The starting design is a nanobody modelled against a largely helical face of its target, a SpoIIAA-like protein from Desulfuromusa. The target sequence may represent just one domain.

Target: MKYDFDFSQRPDYILIKTGGFDVVEDFYNLLKDLFASPNWTQGTALIIDHRYLDLKVLTLKQIKMIFSILEFHADQLAETKCAFIIDLKGAALVNDLLNRMDQTSTIAVKFFTDPQSAKQWLSD

Starting design: QVQLQESGGGLVQAGGSLRLSCVASGRIGGIKNSVWFRQAPGKERKFVAAILDDDTADAESVKGRFTISRDNAKNTVHLQMNSLKPEDTAVYYCHSRFRGSRSSYWGKGTQVTVSS

Predicted complex (target, then binder):
């Protein structure tokens, strides 16, 4: 299974669990499927749980690619908070990437190591 | 207005090569991100390869055969397609986002036909 949508927490957020997928090819398909779903409403927050990815911590290149794919969908993601849950090793790479990002992006994205912190950020 | 124009498609025998180009016109910003997709008759559009800022990725079905690159001076993205197979027959589209722009744009597509 590459990704699975859990809509049971709408309208608060949509939970997406990922595993065993290609960061670029499958993430693009994930967003395409999400936005085509009748359960998608613009502005709904997302929790993307990456803790089940096989083998490896996300690399800096993969994190940059995630941000670039989200920027392709900026119109659909307007007013949406995107919370990624990753393993502990990935958190340092995220901070480095955020320090380098162009400030013209308006997509609200944060990375967390646990679900409670992610849910707290979604509430503000 | 921004337009993307694909070119370089055509008819080629299996095992051959083609080089597709995606040229931006009417735009002053540089291409930041660009993705090639393809659509075979009766099928949905599928991811082929991406150049996202300075990094590239490609679909498993084309790995080792296709290479994406960007020429910033010409505001052009290329898809070099080698060892073509009949399964690669499709209309190829580029989808690009420009630096300083929130919008992304689709080209009109270019036909690639690979004969056995």
């Amino acid at each position: 299974m590459k990704y699975d949508f859990d809509f049971s927490q709408r309208p608060d957020y949509i939970l997406i669990k990922t595993g065993g997928f290609d960061v670029v090819e499958d993430f693009y398909n994930l967003l395409k499927d999400l936005f085509a779903s009748p359960n998608w409403t613009q502005g709904t927050a997302l929790i993307i749980d990456h803790r089940y990815l096989d083998l490896k911590v996300l690399t800096l290149k993969q994190i940059k690619m995630i941000f670039s794919i989200l920027e392709f969908h900026a119109d659909q993601l307007a007013e949406t908070k995107c919370a990624f849950i990753i393993d502990l090793k990935g958190a340092a790479l995220v901070n480095d990437l955020l320090n380098r990002m162009d400030q013209t992006s308006t997509i609200a994205v944060k990375f967390f190591t646990d679900p409670q912190s992610a849910k707290q950020w979604l509430s503000d | 207005q921004v337009q993307l124009q694909e070119s370089g498609g055509g008819l080629v025998q299996a095992g051959g090569s083609l080089r597709l180009s995606c040229v931006a016109s009417g735009r002053i910003g540089g291409i930041k991100n660009s993705v090639w997709f393809r659509q075979a008759p009766g099928k949905e559009r599928k991811f082929v390869a991406a150049i996202l800022d300075d990094d590239t990725a490609d679909a498993e079905s084309v790995k080792g055969r296709f290479t994406i690159s960007r020429d910033n001076a010409k505001n052009t993205v290329h898809l070099q397609m080698n060892s073509l197979k009949p399964e690669d027959t499709a209309v190829y589209y580029c989808h690009s986002r420009f630096r300083g722009s929130r919008s992304s744009y689709w080209g009109k597509g270019t036909q690639v036909t690979v004969s056995s």

Every structure and binding outcome here comes from prediction, with nothing measured. Residues are numbered sequentially along each chain, without an antibody numbering scheme.

The binder's N33 and V35 in CDR1, L52 in CDR2, and H95, R97 and S104 in CDR3 gather around the target's F72. Its K32 and R97 form salt bridges with the target's E71, and its R102 rests on the target's T106. CDR2 also covers the target's V24, K61, M65 and S68. From the framework, F37 lies against the target's Y28, F47 meets the target's V24 and E25, and E44 pairs with the target's own K32.

Each candidate adds mutations to the working design, the best binder so far, and is compared with it.

What does A59I+S104W do to the starting design? Predicted affinity falls sharply. A59 in CDR2 only grazed the target's E25, while S104 in CDR3 lay against the target's F72. Both replacements are bulkier and may crowd the interface, but the candidate has no reliable pose in which to check this.

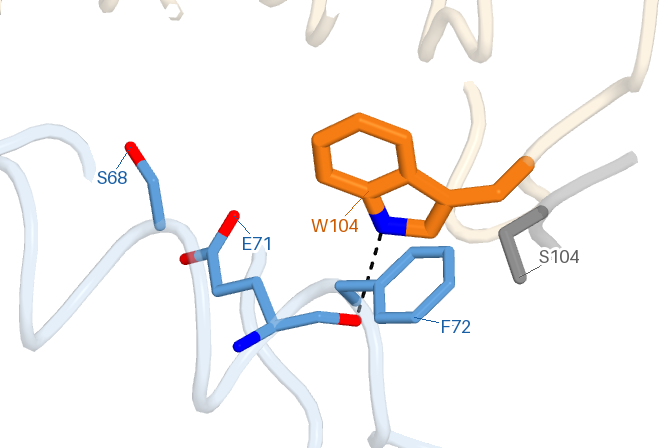
S104W is shown near the target's S68, E71 and F72, with the old side chain gray, the new one orange and target residues blue. In every panel, a dashed line is a polar contact in that particular model; the text follows the consensus of the predictions, so the two can differ.

How does N33W+A57G fare? The modelled interface deteriorates badly. N33 touched the target's F72, and A57 the target's V24. Glycine removes a methyl group and loosens the backbone, while tryptophan needs much more room. With the binder's placement uncertain, neither mutation can be singled out.

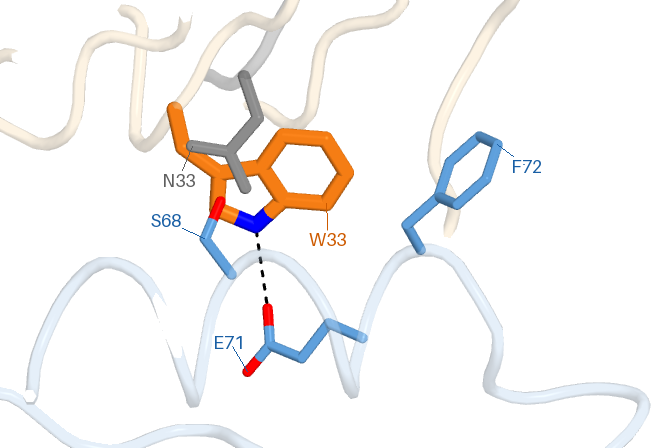
N33W appears beside the target's S68, E71 and F72.

What follows from S34N+V35T+D55E? Computed binding is about unchanged. The pose shifts, and the binder's positions 33, 34, 35, 97 and 104 leave the target's F72 as F37 reaches it. E55 keeps the target's K61 and trades M65 for K64, while the binder's T56 gains a backbone hydrogen bond to that K61. Gains and losses seem to cancel, and the starting design stays.

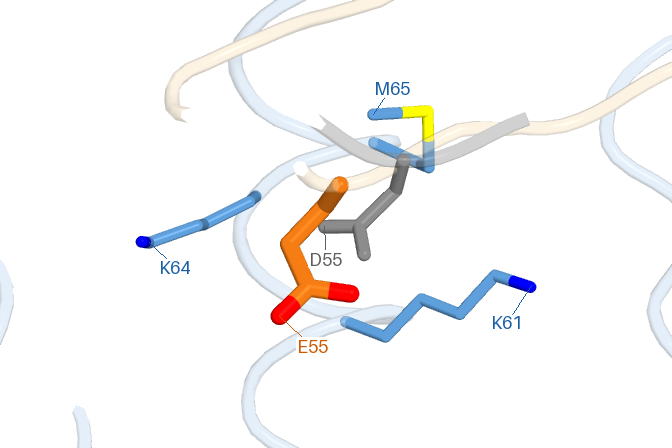
D55E is drawn with the target's K61, K64 and M65.

And A50K+A57W+H95W? Predicted affinity holds roughly steady. K50, replacing an alanine that skimmed the target's V24, hydrogen-bonds to the target's Y28 and S68. W57 extends from the target's V24 to K61 and M65, and W95 stays on the target's F72. However, the pose moves, pulling N33 and V35 off the target's F72 and L52 off its M65. New contacts may merely replace old ones, and nothing is kept.

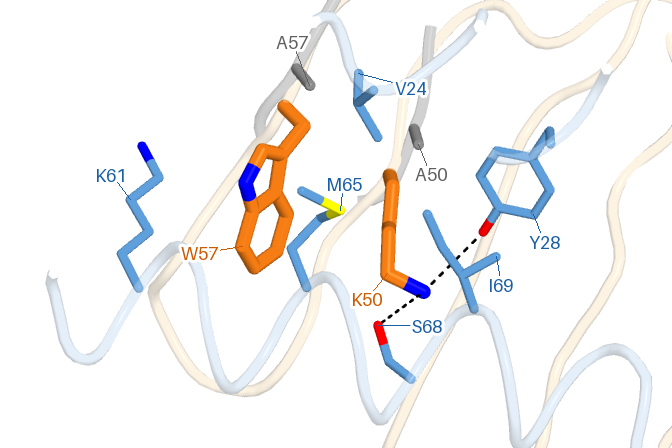
A57W and A50K sit among the target's V24, Y28, K61, M65, S68 and I69.

What happens with N33W+S34T, both in CDR1? Predicted affinity rises, and this becomes the working design. In a shifted pose, W33 lies along the target's M65, S68 and I69, where asparagine had touched F72. T34 makes no lasting contact, and L52 reaches the target's K64 while leaving S68. A broad ring plausibly suits this partly nonpolar helix surface. Since N33W fared badly alongside A57G, its value appears to depend on the accompanying mutation.

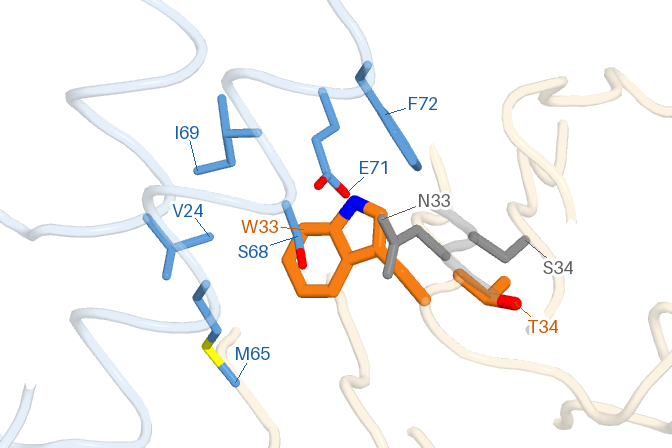
N33W and S34T are shown with the target's V24, M65, S68, I69, E71 and F72.

How does the working design respond to A50I+D55V? Computed binding goes down steeply, and the pose becomes doubtful. A50 lay at the edge of the target's V24, and D55 against the target's K61. Valine gives up a negative charge near that lysine, which may matter, although isoleucine's added bulk could also contribute.

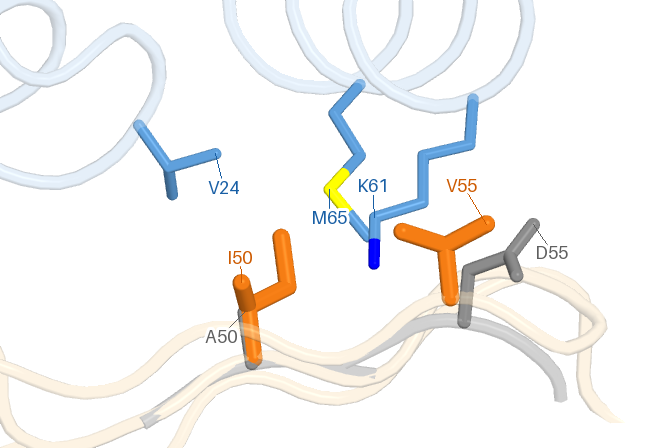
D55V and A50I are overlaid on the earlier design's pose, near the target's V24, K61 and M65.

What is the effect of L52V+T56S+S101L? It is predicted to impair binding severely. The shorter V52 keeps the target's M65 but loses K64. Position 56 still only brushes the target's K61 and M65, and position 101 in CDR3 stays free. W33 exchanges the target's M65 for E71, and D53 gains a salt bridge to the target's K64. These modest changes do not explain so large a drop.

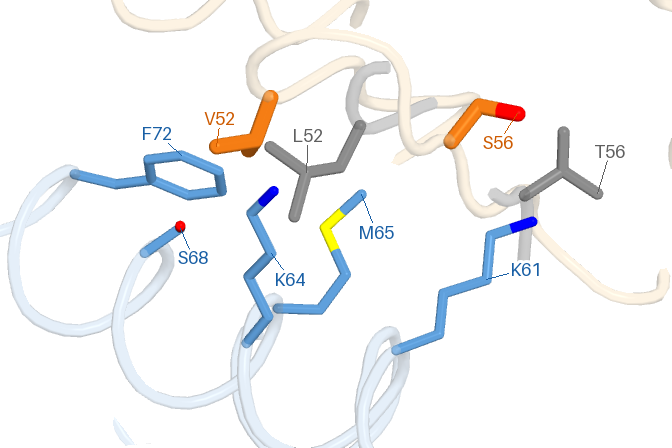
L52V and T56S appear with the target's K61, K64, M65, S68 and F72.

Where does T56V+R97H lead? Predicted affinity falls a long way. V56 gains a backbone hydrogen bond to the target's K61, but H97 offers the target's E71 only a hydrogen bond in place of arginine's packing and salt bridge. Histidine is shorter and mostly neutral, so lost charge pairing is a plausible cause, though T56V may share responsibility.

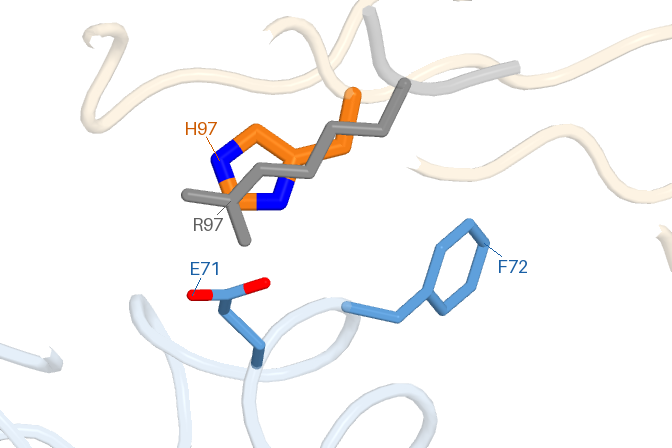
R97H is drawn next to the target's E71 and F72.

What about D58R+R97L+R102Y? The modelled interface deteriorates greatly, and no dependable pose emerges. D58 and R102 had only fringe contacts, with the target's E25 and T106 respectively. Leucine cannot reproduce R97's salt bridge to the target's E71, which again suggests a need for positive charge there.

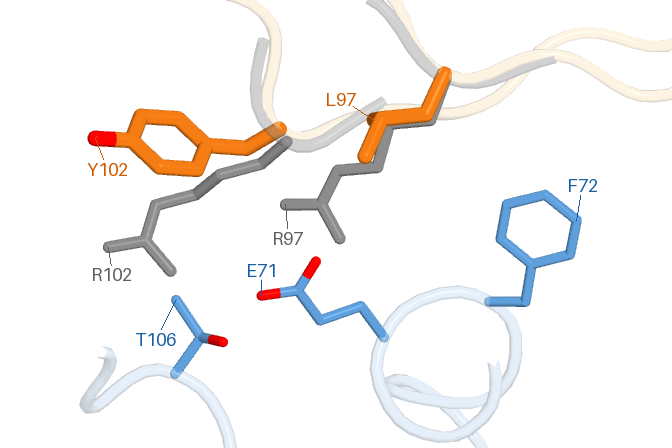
R102Y and R97L are placed on the earlier design's pose beside the target's E71, F72 and T106.

How does D55Q+D58N+R97H compare? It is expected to hurt considerably. The mutations neutralize D55 by the target's K61 and D58 near the target's E25, and remove the arginine paired with the target's E71. Lost charge complementarity could be responsible, but the new contacts are too uncertain to read.

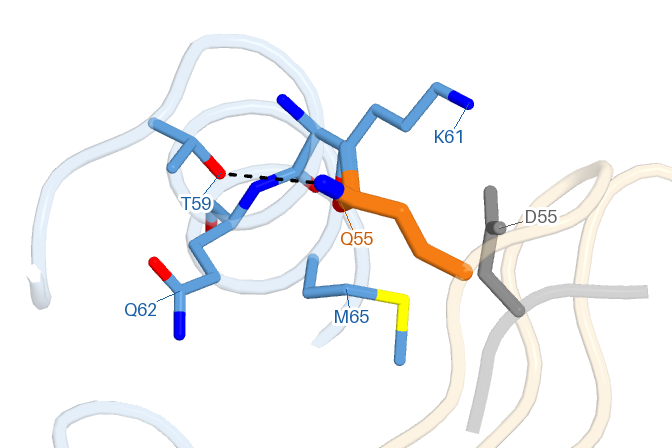
D55Q is shown with the target's T59, K61, Q62 and M65.

What comes of L52V+T56S+D58Y, all in CDR2? Computed binding goes down. V52 retains the target's K64 and M65, S56 forms a backbone hydrogen bond to the target's K61, and Y58 loses aspartate's faint contact with the target's E25. W33 leaves the target's M65 and hydrogen-bonds to E71, while D53 pairs with the target's K64. The contacts offer no clear reason for the decline.

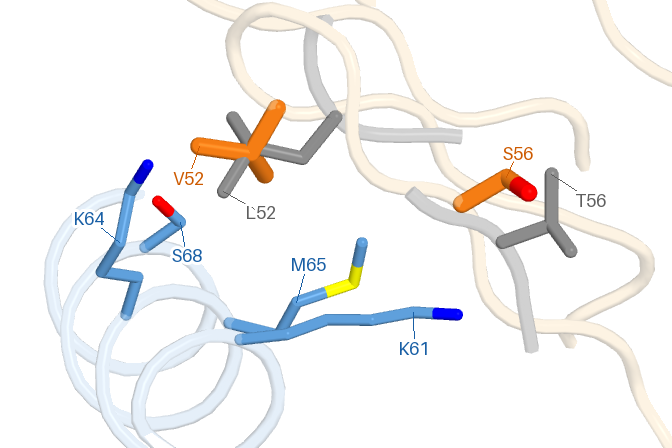
L52V and T56S are pictured with the target's K61, K64, M65 and S68.

What does T56K+A57L produce? Predicted affinity falls heavily, leaving the binding position unresolved. T56 lay close to the target's K61 and M65, so a lysine there may be repelled by K61. Leucine enlarges the residue facing the target's V24, but size alone is a poor explanation, since tryptophan was tolerated there in another combination.

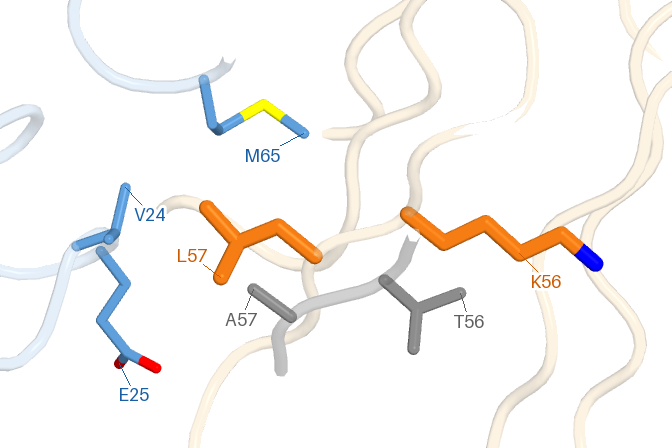
A57L and T56K lie near the target's V24, E25 and M65.

How does W33N+D58Y+R97W turn out? The modelled interface deteriorates markedly and has no trustworthy pose. The candidate surrenders W33's coverage of the target's M65, S68 and I69 along with R97's salt bridge to the target's E71. Either loss could matter, as could placing tyrosine near the target's E25.

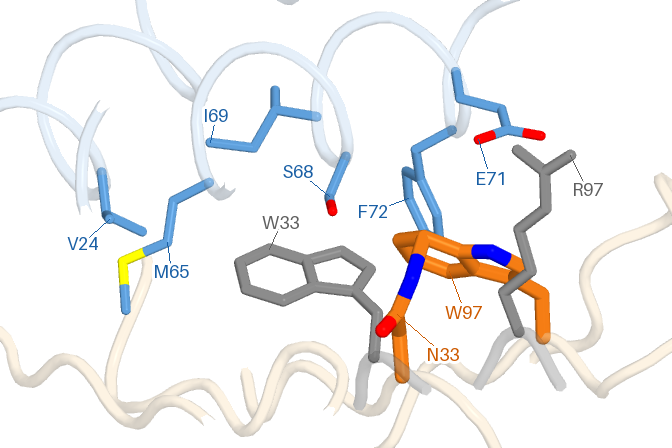
R97W and W33N are drawn among the target's V24, M65, S68, I69, E71 and F72.

What results from D55Q+A59N? Computed binding drops far below that of the working design, with no settled pose. Glutamine removes the negative charge beside the target's K61, and asparagine enlarges a residue that just reached the target's E25. The result fits a preference for an acid at position 55, without isolating it.

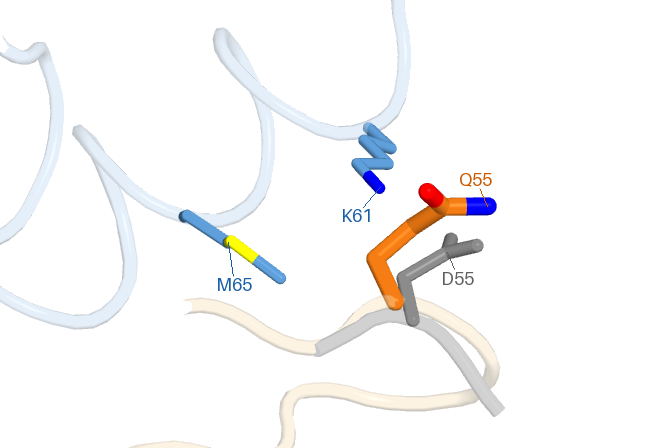
D55Q is superimposed on the earlier design's pose by the target's K61 and M65.

And W33N+A57L+A59Y? These mutations are predicted to impair binding greatly. The ring that covered the target's M65, S68 and I69 is gone, and larger side chains replace the alanines by the target's V24 and E25. Lost packing and a poor CDR2 fit are both possible, as the model cannot place this binder with confidence.

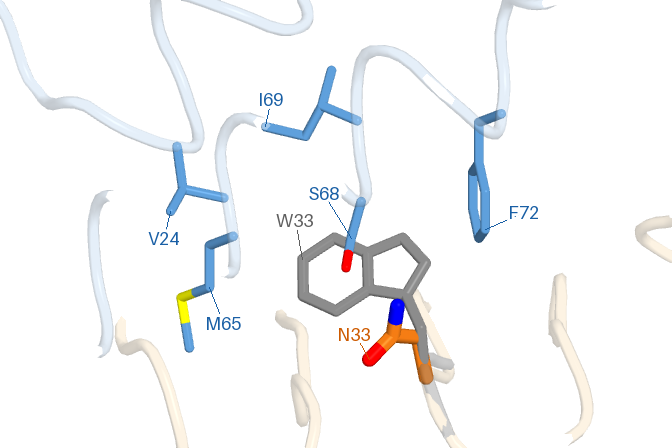
W33N is laid over the earlier design's pose with the target's V24, M65, S68, I69 and F72.

What happens with L52V+R97K+S101L? Predicted affinity rises substantially, and the candidate becomes the working design. K97 still rests against the target's E71, but its salt bridge now goes to the target's D102, and it hydrogen-bonds to the target's T104. L101, where serine had no steady contact, adds a backbone hydrogen bond to that same threonine. V52 holds the target's K64 and M65, W33 moves from the target's M65 to E71, and D53 pairs with the target's K64.

L52V and S101L fared poorly together when joined by T56S. The contrast suggests that lysine's link to the target's loop, the retention of T56, or both make the difference.

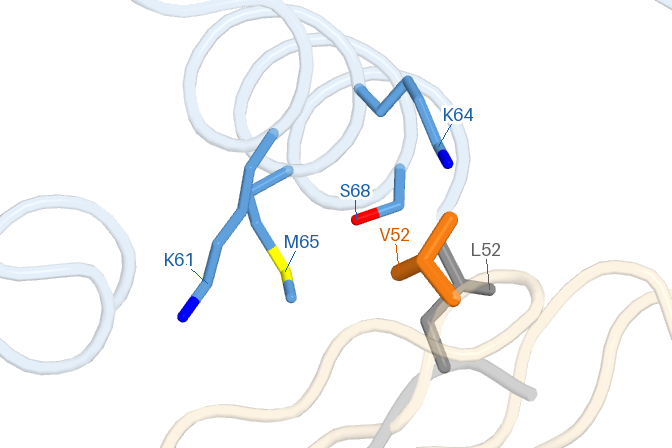
L52V is shown against the target's K61, K64, M65 and S68.

How does V52Y+T56K affect this design? It is expected to hurt badly. Y52 adds the target's S68 to its contacts with K64 and M65, and K56 preserves the backbone hydrogen bond to the target's K61. Yet K97 loses its packing against the target's E71. The larger ring may nudge the binder, or the added positive charge may sit poorly near the target's lysines.

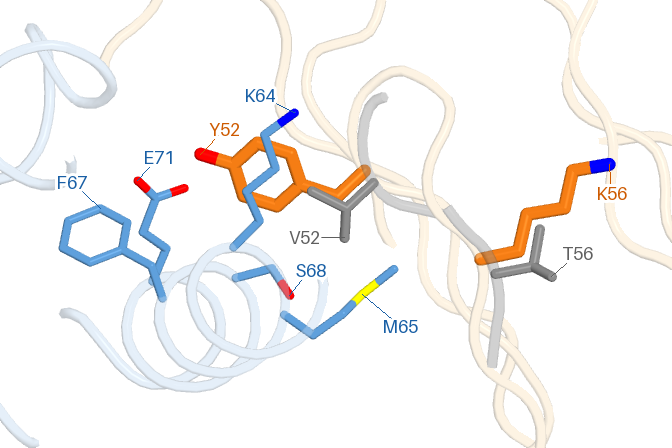
V52Y and T56K appear beside the target's K64, M65, F67, S68 and E71.

What does K32A+A57L do? Computed binding goes down sharply, and the pose is no longer credible. The binder's K32 had formed a salt bridge with the target's E71 and touched D102, which alanine is unlikely to reach. A57 fitted against the target's V24 and M65. Every candidate carrying A57L has fared poorly, so the loss cannot be assigned to K32A alone.

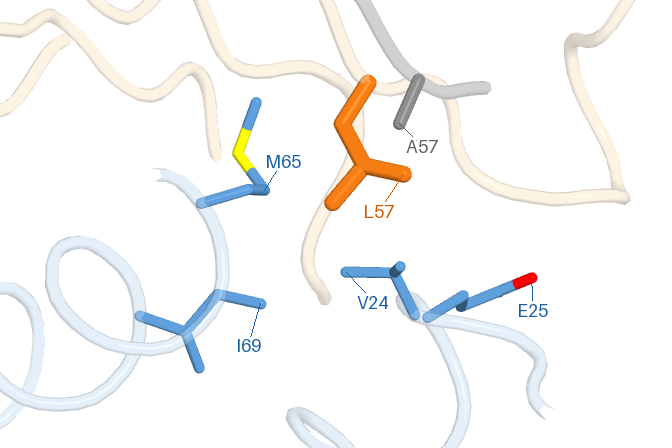
A57L is drawn with the target's V24, E25, M65 and I69.

The best design overall carries N33W+S34T+L52V+R97K+S101L. Its predicted affinity is far above that of the starting design, and its interface is modelled with confidence.

Final design: QVQLQESGGGLVQAGGSLRLSCVASGRIGGIKWTVWFRQAPGKERKFVAAIVDDDTADAESVKGRFTISRDNAKNTVHLQMNSLKPEDTAVYYCHSKFRGLRSSYWGKGTQVTVSS

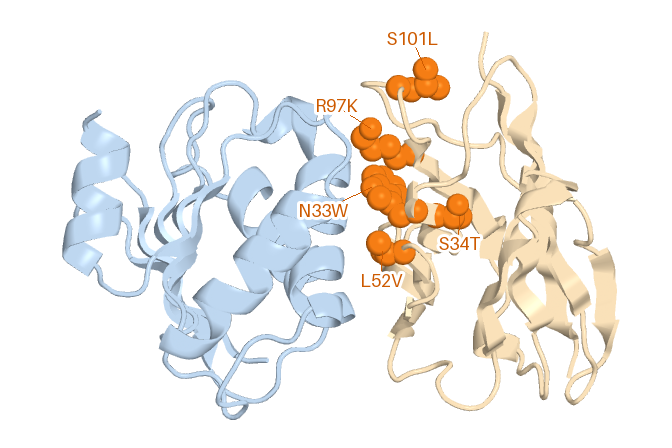
The whole final complex shows the target in pale blue and the binder in pale orange, with side chains that differ from the start as orange spheres.

Against this target, the predictions favor an aromatic center flanked by complementary charges. The binder's W33 covers the target's S68, E71 and F72, with F37, H95 and W106 also meeting that phenylalanine. Its V35, F37 and F47 supply nonpolar surface for the target's Y28. On one flank, the target's acidic E71 and D102 suit lysines at binder positions 32 and 97, and the target's T104 takes hydrogen bonds from K97 and the backbone at 101. On the other, the target's K61 and K64 suit acids at binder positions 53 and 55. Compact V52 and A57 lie against the target's M65, and the binder's E44 pairs with the target's K32.

The predictions discourage removing the positive charge at binder positions 32 or 97, neutralizing 55, reverting W33, replacing T56 or D58, putting glycine or leucine at 57, and enlarging A59. Because every mutation came in combination, these preferences remain inferences. They favor keeping the aromatic packing and charge pairs intact while extending CDR3's contacts to the target's loop at D102 and T104.